The target was a carrier domain-containing protein from the Terrabacteria group.

Target sequence, possibly a single domain of the protein: MADERNEVLDAIRTRVASLTGKDASEFSEDTSFKDLQLKSVQYSQLTTYLEDEFDAEVPYMTFRRKETFGDAADYVVELLDM

Starting nanobody, numbered sequentially rather than by an antibody scheme: QVQLQESGGGLVQAGESLRLSCAASGGTSSLYRMGWFRQAPGKEREFVASIRVSNGRTYAMDFVKGRFTISRDNSKNTLYLQMNSLKPEDTAVYYCAASRSVKRLRSEPLVDYWGQGTQVTVSS

Predicted starting complex, target first:
């Protein structure tokens, strides 16, 4: 039923909204991490959240290189299959 | 569609063990997570432990770590809860739960399917 990619994408949108004080409705799969200028601690808070939420290991350095929320969601979905 | 049926509950004395089973049938290929919740008299239903169907990774609440072990037999679509060193505080109705969400199952809103529950009573 629910697409696993969409569930991960929604988790990214929700956590980034919380970390930045913005509304999750402002974000989509095309949202650029670079445009948000997240600090290193915010990236770490995001990866830690995703690890806890999906019970997966999310390598920080690889995650940090993803350009958009969609790219990051695709990466996490791949990790769920491990 | 998915049906969950628990078994294995009963009356035991403190310190004894029980193994609960939950047989899953129906569209079980859609299940990502399975788990156990329990509800003691006069209390809210609470999460106990869960397992990720695809790889068997487990999570359990601290109050049961070391005593309860969740496991699953993939070939039988059956979930188990091995409960050792039982205490009177473990007295509750135990519910099997299943979820189609890829999120870690640890709260009721994520549960798509519930079993009917099996009573576990631990006397001192």
């Amino acid at each position: 039923m629910a697409d696993e990619r969409n569930e991960v994408l929604d988790a990214i949108r929700t956590r980034v909204a919380s970390l930045t004080g913005k509304d999750a409705s402002e974000f989509s799969e095309d949202t650029s991490f670079k445009d948000l200028q997240l600090k290193s601690v915010q990236y770490s808070q995001l990866t830690t959240y995703l690890e806890d939420e999906f019970d997966a290991e999310v390598p920080y350095m690889t995650f940090r290189r993803k350009e958009t929320f969609g790219d990051a969601a695709d990466y996490v979905v791949e990790l769920l299959d491990m | 569609q998915v049906q969950l049926q628990e078994s294995g509950g009963g009356l035991v004395q403190a310190g004894e063990s029980l193994r609960l089973s939950c047989a899953a049938s129906g569209g079980t290929s859609s299940l990502y997570r399975m788990g156990w919740f329990r509800q003691a008299p006069g209390k809210e239903r609470e999460f106990v432990a869960s397992i990720r169907v695809s790889n068997g990774r487990t999570y359990a609440m601290d109050f049961v770590k070391g005593r309860f072990t969740i496991s699953r037999d993939n070939s039988k679509n059956t979930l188990y809860l091995q409960m050792n060193s039982l205490k009177p505080e473990d007295t509750a109705v135990y519910y099997c739960a299943a979820s189609r969400s890829v999120k870690r199952l640890r709260s009721e809103p994520l549960v798509d399917y519930w079993g009917q529950g099996t009573q576990v009573t631990v006397s001192s």

Nothing was measured in a lab: the structures were predicted, and each outcome was judged by a computed interface score.

## Mutant 1: Y59A

Y59A was predicted to be tolerated, ranking about level with the starting design, which remained the baseline. The binder's Y59, in CDR2, only grazed target D55, and alanine did the same. The nearby binder R57 lost its salt bridge to D55 at no evident cost, which suggests that neither the aromatic ring nor that bridge was essential in this setting.

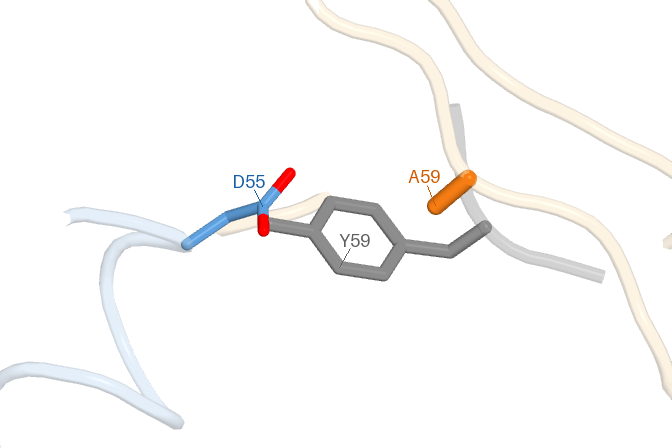
Y59A beside target D55, with the old side chain in gray, the new one in orange and the target in blue. Dashes in these pictures mark polar contacts in a single prediction; the text goes by what most predictions agree on, which may be fewer bonds.

## Mutant 2: S101N

S101N underperformed the baseline in silico and was dropped. The binder's S101, in CDR3, had formed a hydrogen bond with target E7. With asparagine, the complex could not be modelled reliably, so the new contacts were unknown. Asparagine can also donate hydrogen bonds, but its longer side chain may have fitted poorly where a small hydroxyl had reached the carboxylate.

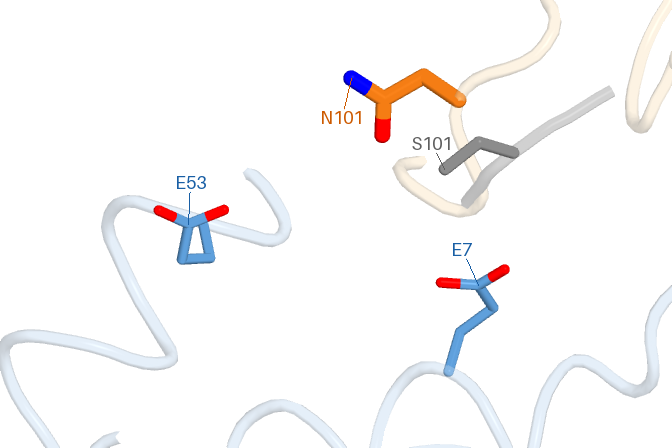
S101N shown with target E7 and E53.

## Mutant 3: R57M/R106H

The double change R57M/R106H was inferior by the score, and the baseline stood. In CDR2, binder R57 had lain against target D55, pairing with its charge and hydrogen bonding to its backbone. In CDR3, binder R106 had formed salt bridges with target D52 and E53.

No trustworthy binding mode emerged for the mutant. Methionine is neutral and histidine mostly so, making lost attraction to these acidic residues a plausible cause, although the cost could not be divided between the changes.

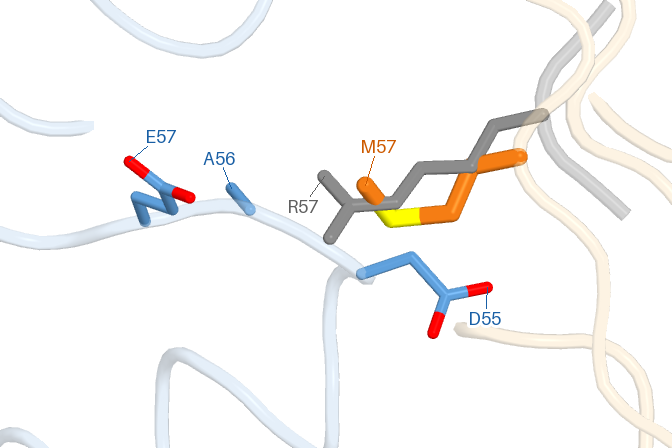
The R57M change near target D55, A56 and E57.

## Mutant 4: Y32R/S54N

Y32R/S54N outperformed the starting design in silico and became the baseline. In CDR1, binder Y32 had brushed target L80, whereas R32 found no stable partner. In CDR2, binder S54 had made no lasting contact, but N54 hydrogen bonded to the backbone of L80.

The longer reach of the amide offered one explanation, and extra positive charge near an acidic surface offered another. Because the changes arrived together, neither could take the credit alone.

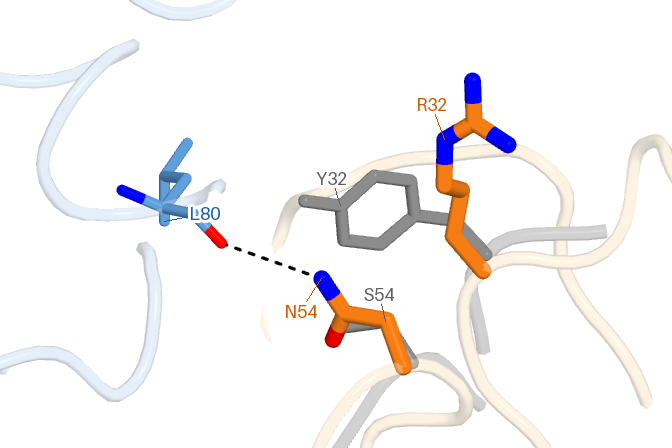
Y32R and S54N around target L80.

## Mutant 5: S101A

S101A was predicted to be severely damaging and was not kept. Alanine lacks the hydroxyl through which binder S101 had bonded to target E7, and the mutant could not be placed on the target with confidence. Since both a smaller residue and the larger asparagine had fared worse, the position appeared to need a hydrogen bond donor of serine's particular reach.

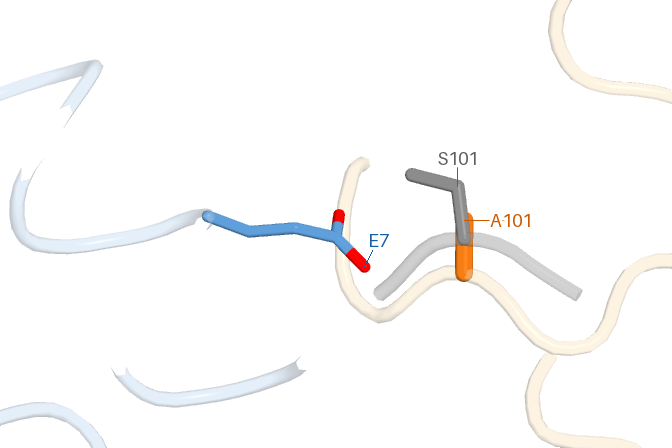
S101A next to target E7.

## Mutant 6: R106V

By the score, R106V was inferior to the baseline, so the arginine stayed. Binder R106 had paired with target D52 and E53, while the short, nonpolar valine held no consistent contact. Binder R104 also lost its salt bridge to D52. The cost probably came from leaving these acidic helix residues with less positive charge to meet them.

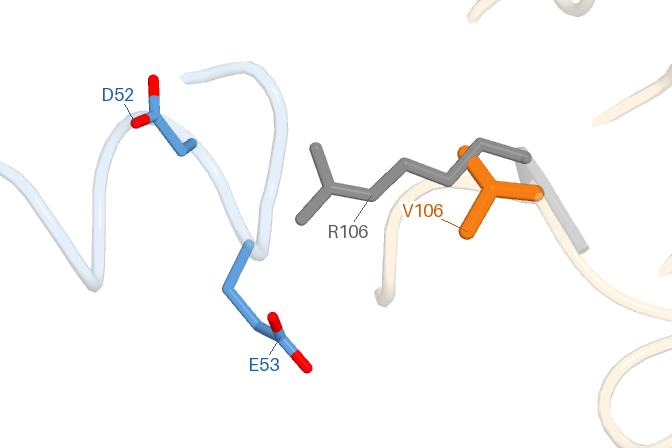
R106V opposite target D52 and E53.

## Mutant 7: R57Y/R100L

R57Y/R100L underperformed by a wide margin in silico and was set aside. Binder R57 had rested on target D55 and formed a salt bridge with it, whereas binder R100, in CDR3, had no regular target partner. The mutant's placement was too uncertain to read contacts from.

Both changes removed positive charge, which may have reduced attraction to the acidic site. An effect of leucine on the shape of CDR3 was also possible, so the loss could not be assigned to R57Y alone.

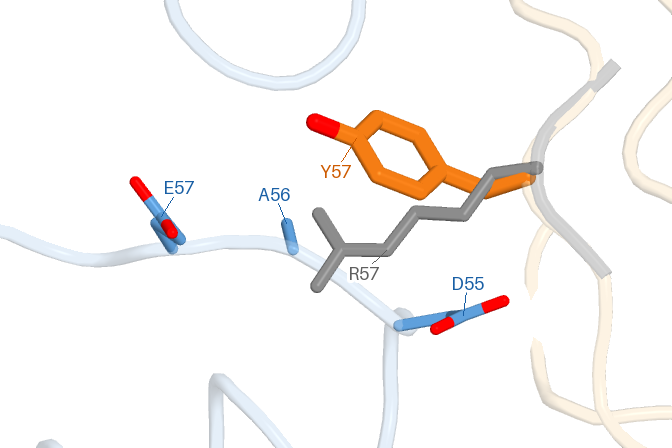
R57Y with target D55, A56 and E57, the mutant superimposed on the earlier design's pose.

## Mutant 8: R57M/S101T

Together, R57M/S101T were predicted to be highly damaging, and neither was retained. In the baseline, binder R57 had paired with target D55 and binder S101 had bonded to target E7; the mutant gave no dependable complex. Methionine keeps much of arginine's length without its charge. Threonine keeps serine's hydroxyl but adds a methyl group that could crowd or turn it. Either difference, or both, might have been responsible.

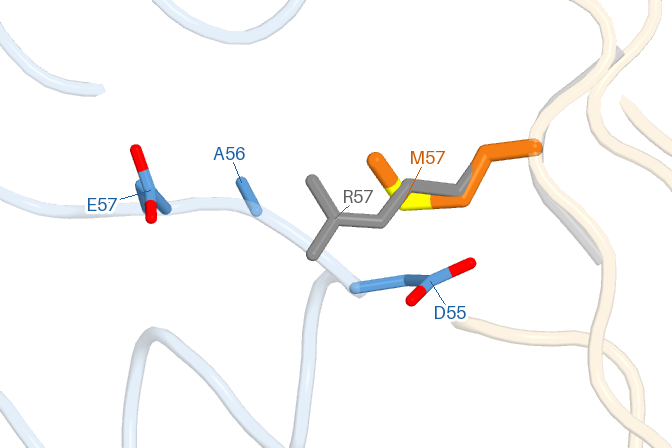
R57M alongside target D55, A56 and E57.

## Mutant 9: K103R

K103R was superior by the score and joined Y32R/S54N in the baseline. Binder K103, in CDR3, had packed against target E53 and F54 and formed a salt bridge with E53. Arginine preserved all of this and added a salt bridge to target D10. Its broad guanidinium group probably helped it span acidic residues from separate stretches of helix, while its aliphatic stem maintained the packing.

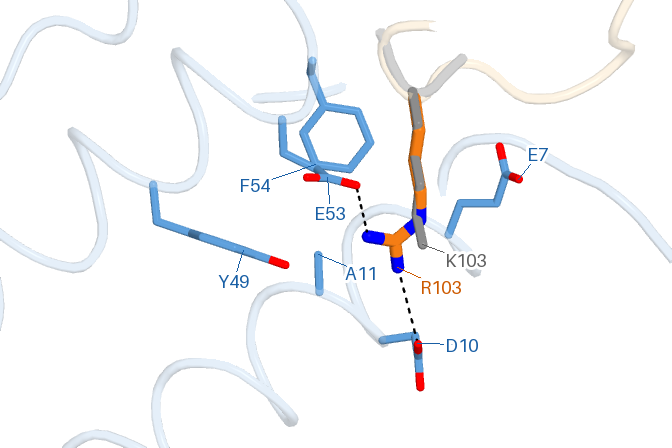
K103R among target E7, D10, A11, Y49, E53 and F54.

## Mutant 10: N54D

In silico, N54D underperformed the new baseline, and asparagine was kept. Binder N54 had hydrogen bonded to the backbone of target L80, but aspartate made only glancing contact there. The side chains are similar in size, yet aspartate lacks the amide donor that a backbone carbonyl needs and brings negative charge to an acidic surface. Either feature could have explained the decline.

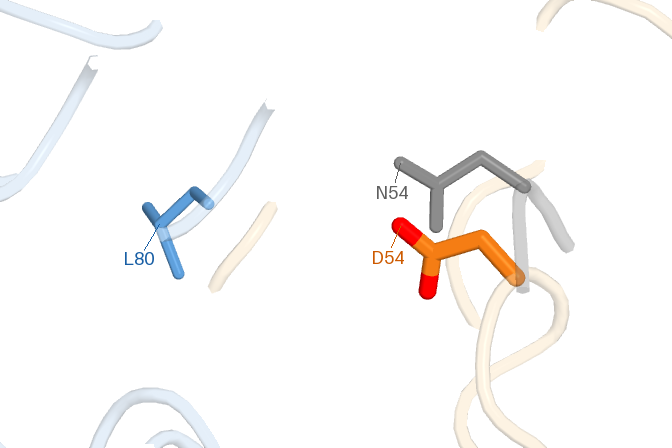
N54D beside target L80.

## Mutant 11: R103T

R103T was far inferior by the score and was discarded. Binder R103 had bridged to target D10 and E53 and lain against E53 and F54. Threonine still touched E53 and gained a hydrogen bond to target E7, but the salt bridges and the F54 packing disappeared. Binder R106 also lost its bridge to target D52. A short polar residue seemed a poor substitute for the length and charge shared by lysine and arginine.

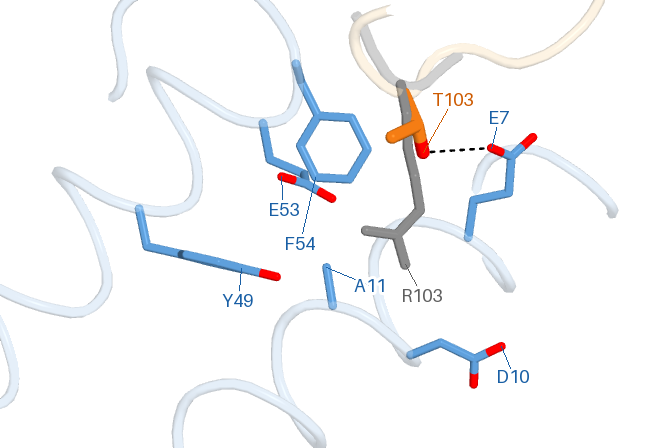
R103T with target E7, D10, E53, F54 and their neighbours.

## Mutant 12: N54Y/R104E

N54Y/R104E was predicted to be strongly damaging, leaving the baseline unchanged. At binder position 54, tyrosine traded the hydrogen bond to the target L80 backbone for packing against target D81. In CDR3, binder R104 had formed salt bridges with target D52 and D55. Glutamate kept the main-chain hydrogen bond to target E53 and still lay against D55, but now set like charges side by side.

Salt bridges from binder R33 to target D55 and from binder R106 to target E53 also vanished. Repulsion was a likely contributor, although this pair did not separate it from the tyrosine's effect.

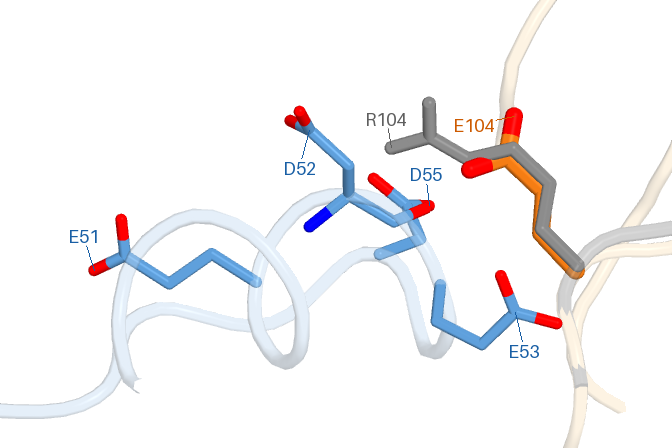
The R104E change near target E51, D52, E53 and D55.

## Mutant 13: V102R

V102R greatly underperformed in silico and was not adopted. Binder V102, in CDR3, had nestled among target E4, E7, F54 and L80, with its backbone hydrogen bonded to E7. The arginine mutant had no reliable predicted arrangement. Despite the acidic residues nearby, this spot appeared to suit a compact nonpolar group, and a long charged chain was probably hard to accommodate against F54 and L80.

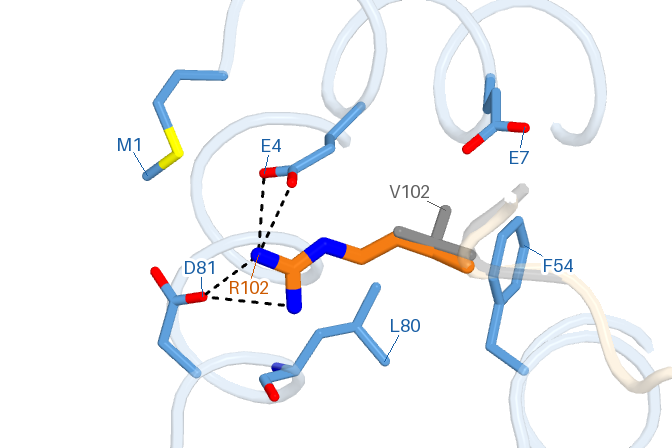
V102R amid target M1, E4, E7, F54, L80 and D81.

## Mutant 14: R104E

On its own, R104E was far inferior to the baseline by the score and was rejected. Binder E104 again retained the backbone bond to target E53 and the packing against target D55. It gave up arginine's salt bridges to target D52 and D55 and placed a carboxylate close to D55. The charge reversal was therefore enough for a large predicted loss without N54Y, whose own effect remained unknown.

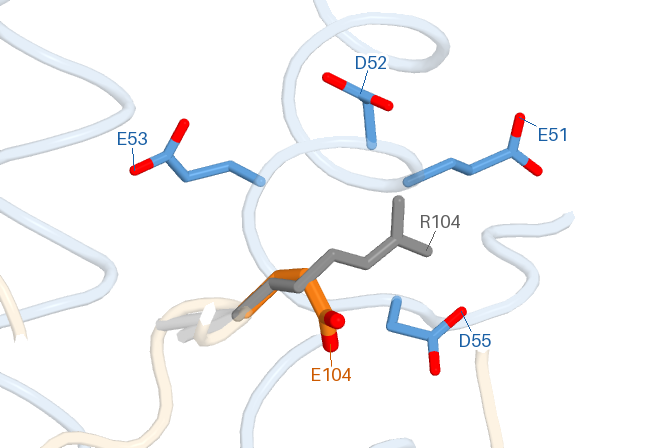
R104E facing target E51, D52, E53 and D55.

## Mutant 15: N54S/R103P

The pair N54S/R103P was predicted to be very damaging and went no further. Binder N54 had bonded to the backbone of target L80, and binder R103 had engaged target D10, E53 and F54. The modelled complex was too uncertain to show what replaced these contacts.

Serine merely restored the starting residue, while proline removed a positive charge and constrained the CDR3 backbone. That made proline the likelier cause, though it was not tested alone.

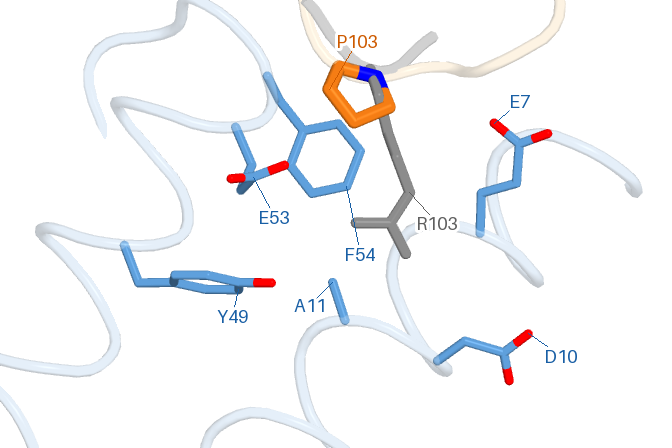
R103P shown with target E7, D10, A11, Y49, E53 and F54.

## Mutant 16: R33N

R33N outperformed the baseline by a large margin in silico and was carried forward. Binder R33, in CDR1, had hydrogen bonded to the backbone of target F54 and formed a salt bridge with target D55. Asparagine made no persistent contact, so its own interactions did not explain the gain.

The surrounding contacts shifted, however. Binder R52, in CDR2, gave up its packing and backbone hydrogen bond at target L80, took over the bond to the F54 backbone, and paired with target D81. Binder R32 also gained a salt bridge to D81, while binder N54 lost its bond to L80. One reading was that removing a bulky arginine let its neighbours settle into a more favorable arrangement.

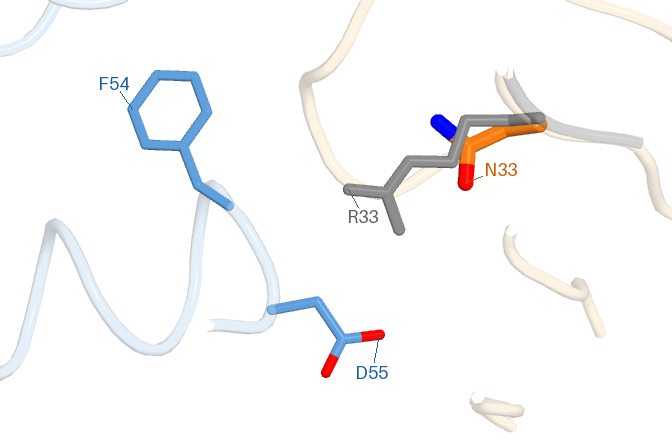
R33N near target F54 and D55.

## Mutant 17: R106E

Against this baseline, R106E was predicted to be severely damaging, and it was dropped. Binder R106 had paired with target D52 and E53, whereas glutamate made no sustained contact. The binder also lost the salt bridges from R32 and R52 to target D81 and from R57 to target D55. Repulsion may have shifted the binder more widely. Together with the milder loss for neutral valine on an earlier baseline, this pointed to a need for positive charge here.

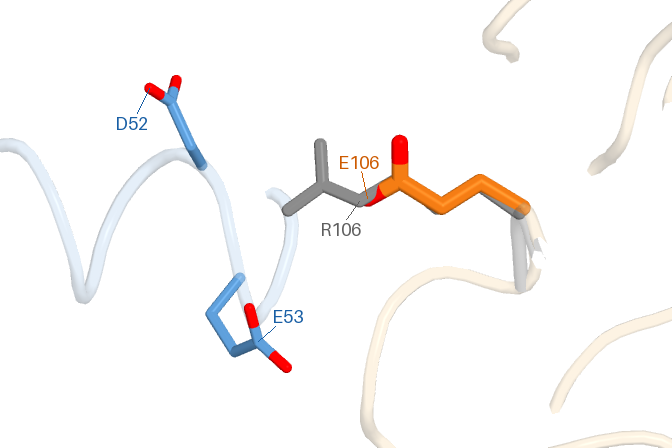
R106E across from target D52 and E53.

## Mutant 18: V102F

V102F underperformed heavily in silico, so valine remained. Binder F102 kept the packing against target E4, E7 and F54 and the backbone bond to E7, but lost contact with target L80. Binder R32 lost its salt bridges to target E4 and D81, and binder R52 lost its bridge to D81. Binder R103 regained a bridge to target D10 that had lapsed in the baseline, but this did not compensate. The ring was probably too bulky, suggesting that size mattered here as well as hydrophobicity.

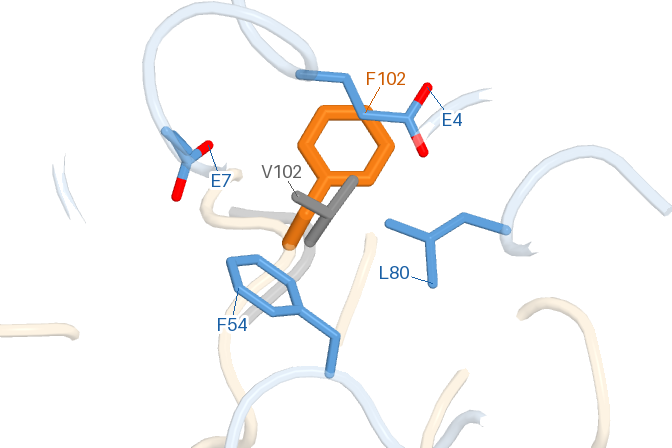
V102F among target E4, E7, F54 and L80.

## Mutant 19: S101D/V102L

By the score, S101D/V102L was greatly inferior, and the baseline held. Binder S101 and V102 had both hydrogen bonded to target E7, with valine also fitting against target E4, F54 and L80. No credible placement was found for the mutant. Aspartate would put a negative charge where a donor had met E7, and leucine is longer than valine and branches differently. Both were plausible liabilities, but their shares were unresolved.

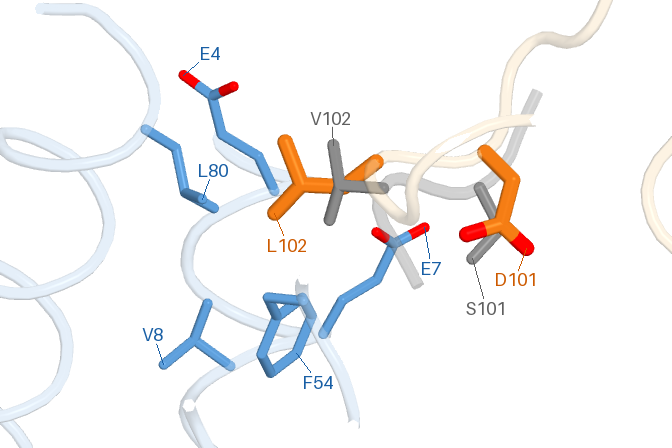
S101D and V102L with target E4, E7, V8, F54 and L80.

## The resulting design and what the predictions favored

The best design was mutant 16, which carried Y32R/R33N/S54N/K103R. It was far superior to the starting nanobody by the score, and its interface was predicted with confidence.

Final sequence: QVQLQESGGGLVQAGESLRLSCAASGGTSSLRNMGWFRQAPGKEREFVASIRVNNGRTYAMDFVKGRFTISRDNSKNTLYLQMNSLKPEDTAVYYCAASRSVRRLRSEPLVDYWGQGTQVTVSS

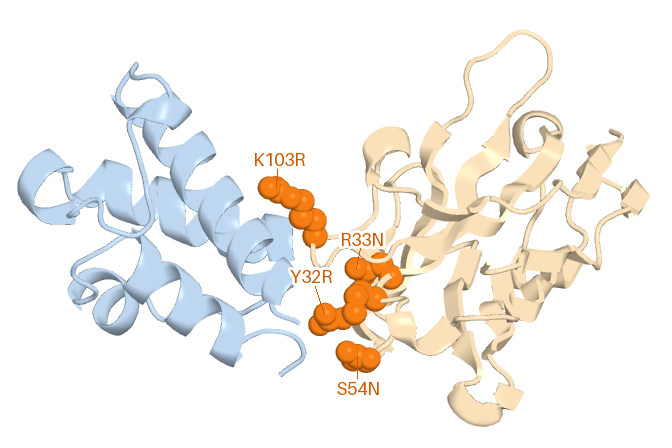
The whole final complex, with the target in pale blue, the binder in pale orange and the side chains that differ from the start as orange spheres.

The predictions favored a binder whose CDR3 combined a close fit with well-placed positive charge. Binder S101 supplied a small hydroxyl for target E7, and V102 a compact nonpolar group for the patch formed by target E4, E7, F54 and L80. Arginine was preferred at binder positions 103, 104 and 106, where it met the target's acidic D52, E53 and D55. Binder R103 also packed against target F54, although its bridge to target D10 was absent from the final model.

CDR1 and CDR2 covered the target's C-terminal end. Binder R32, R52, N54 and N55 gathered around target D81, with R32 also reaching target E4. Binder R57 engaged target D55 and the backbone of target M82, but it was never changed alone, so its importance was less certain. More arginine was not always better: binder position 33 favored asparagine, apparently because it left room for R52.

The predictions argued against acidic residues at binder positions 54, 104 and 106, short uncharged residues at 103 and 106, bulky residues at 102, and replacing the serine at 101.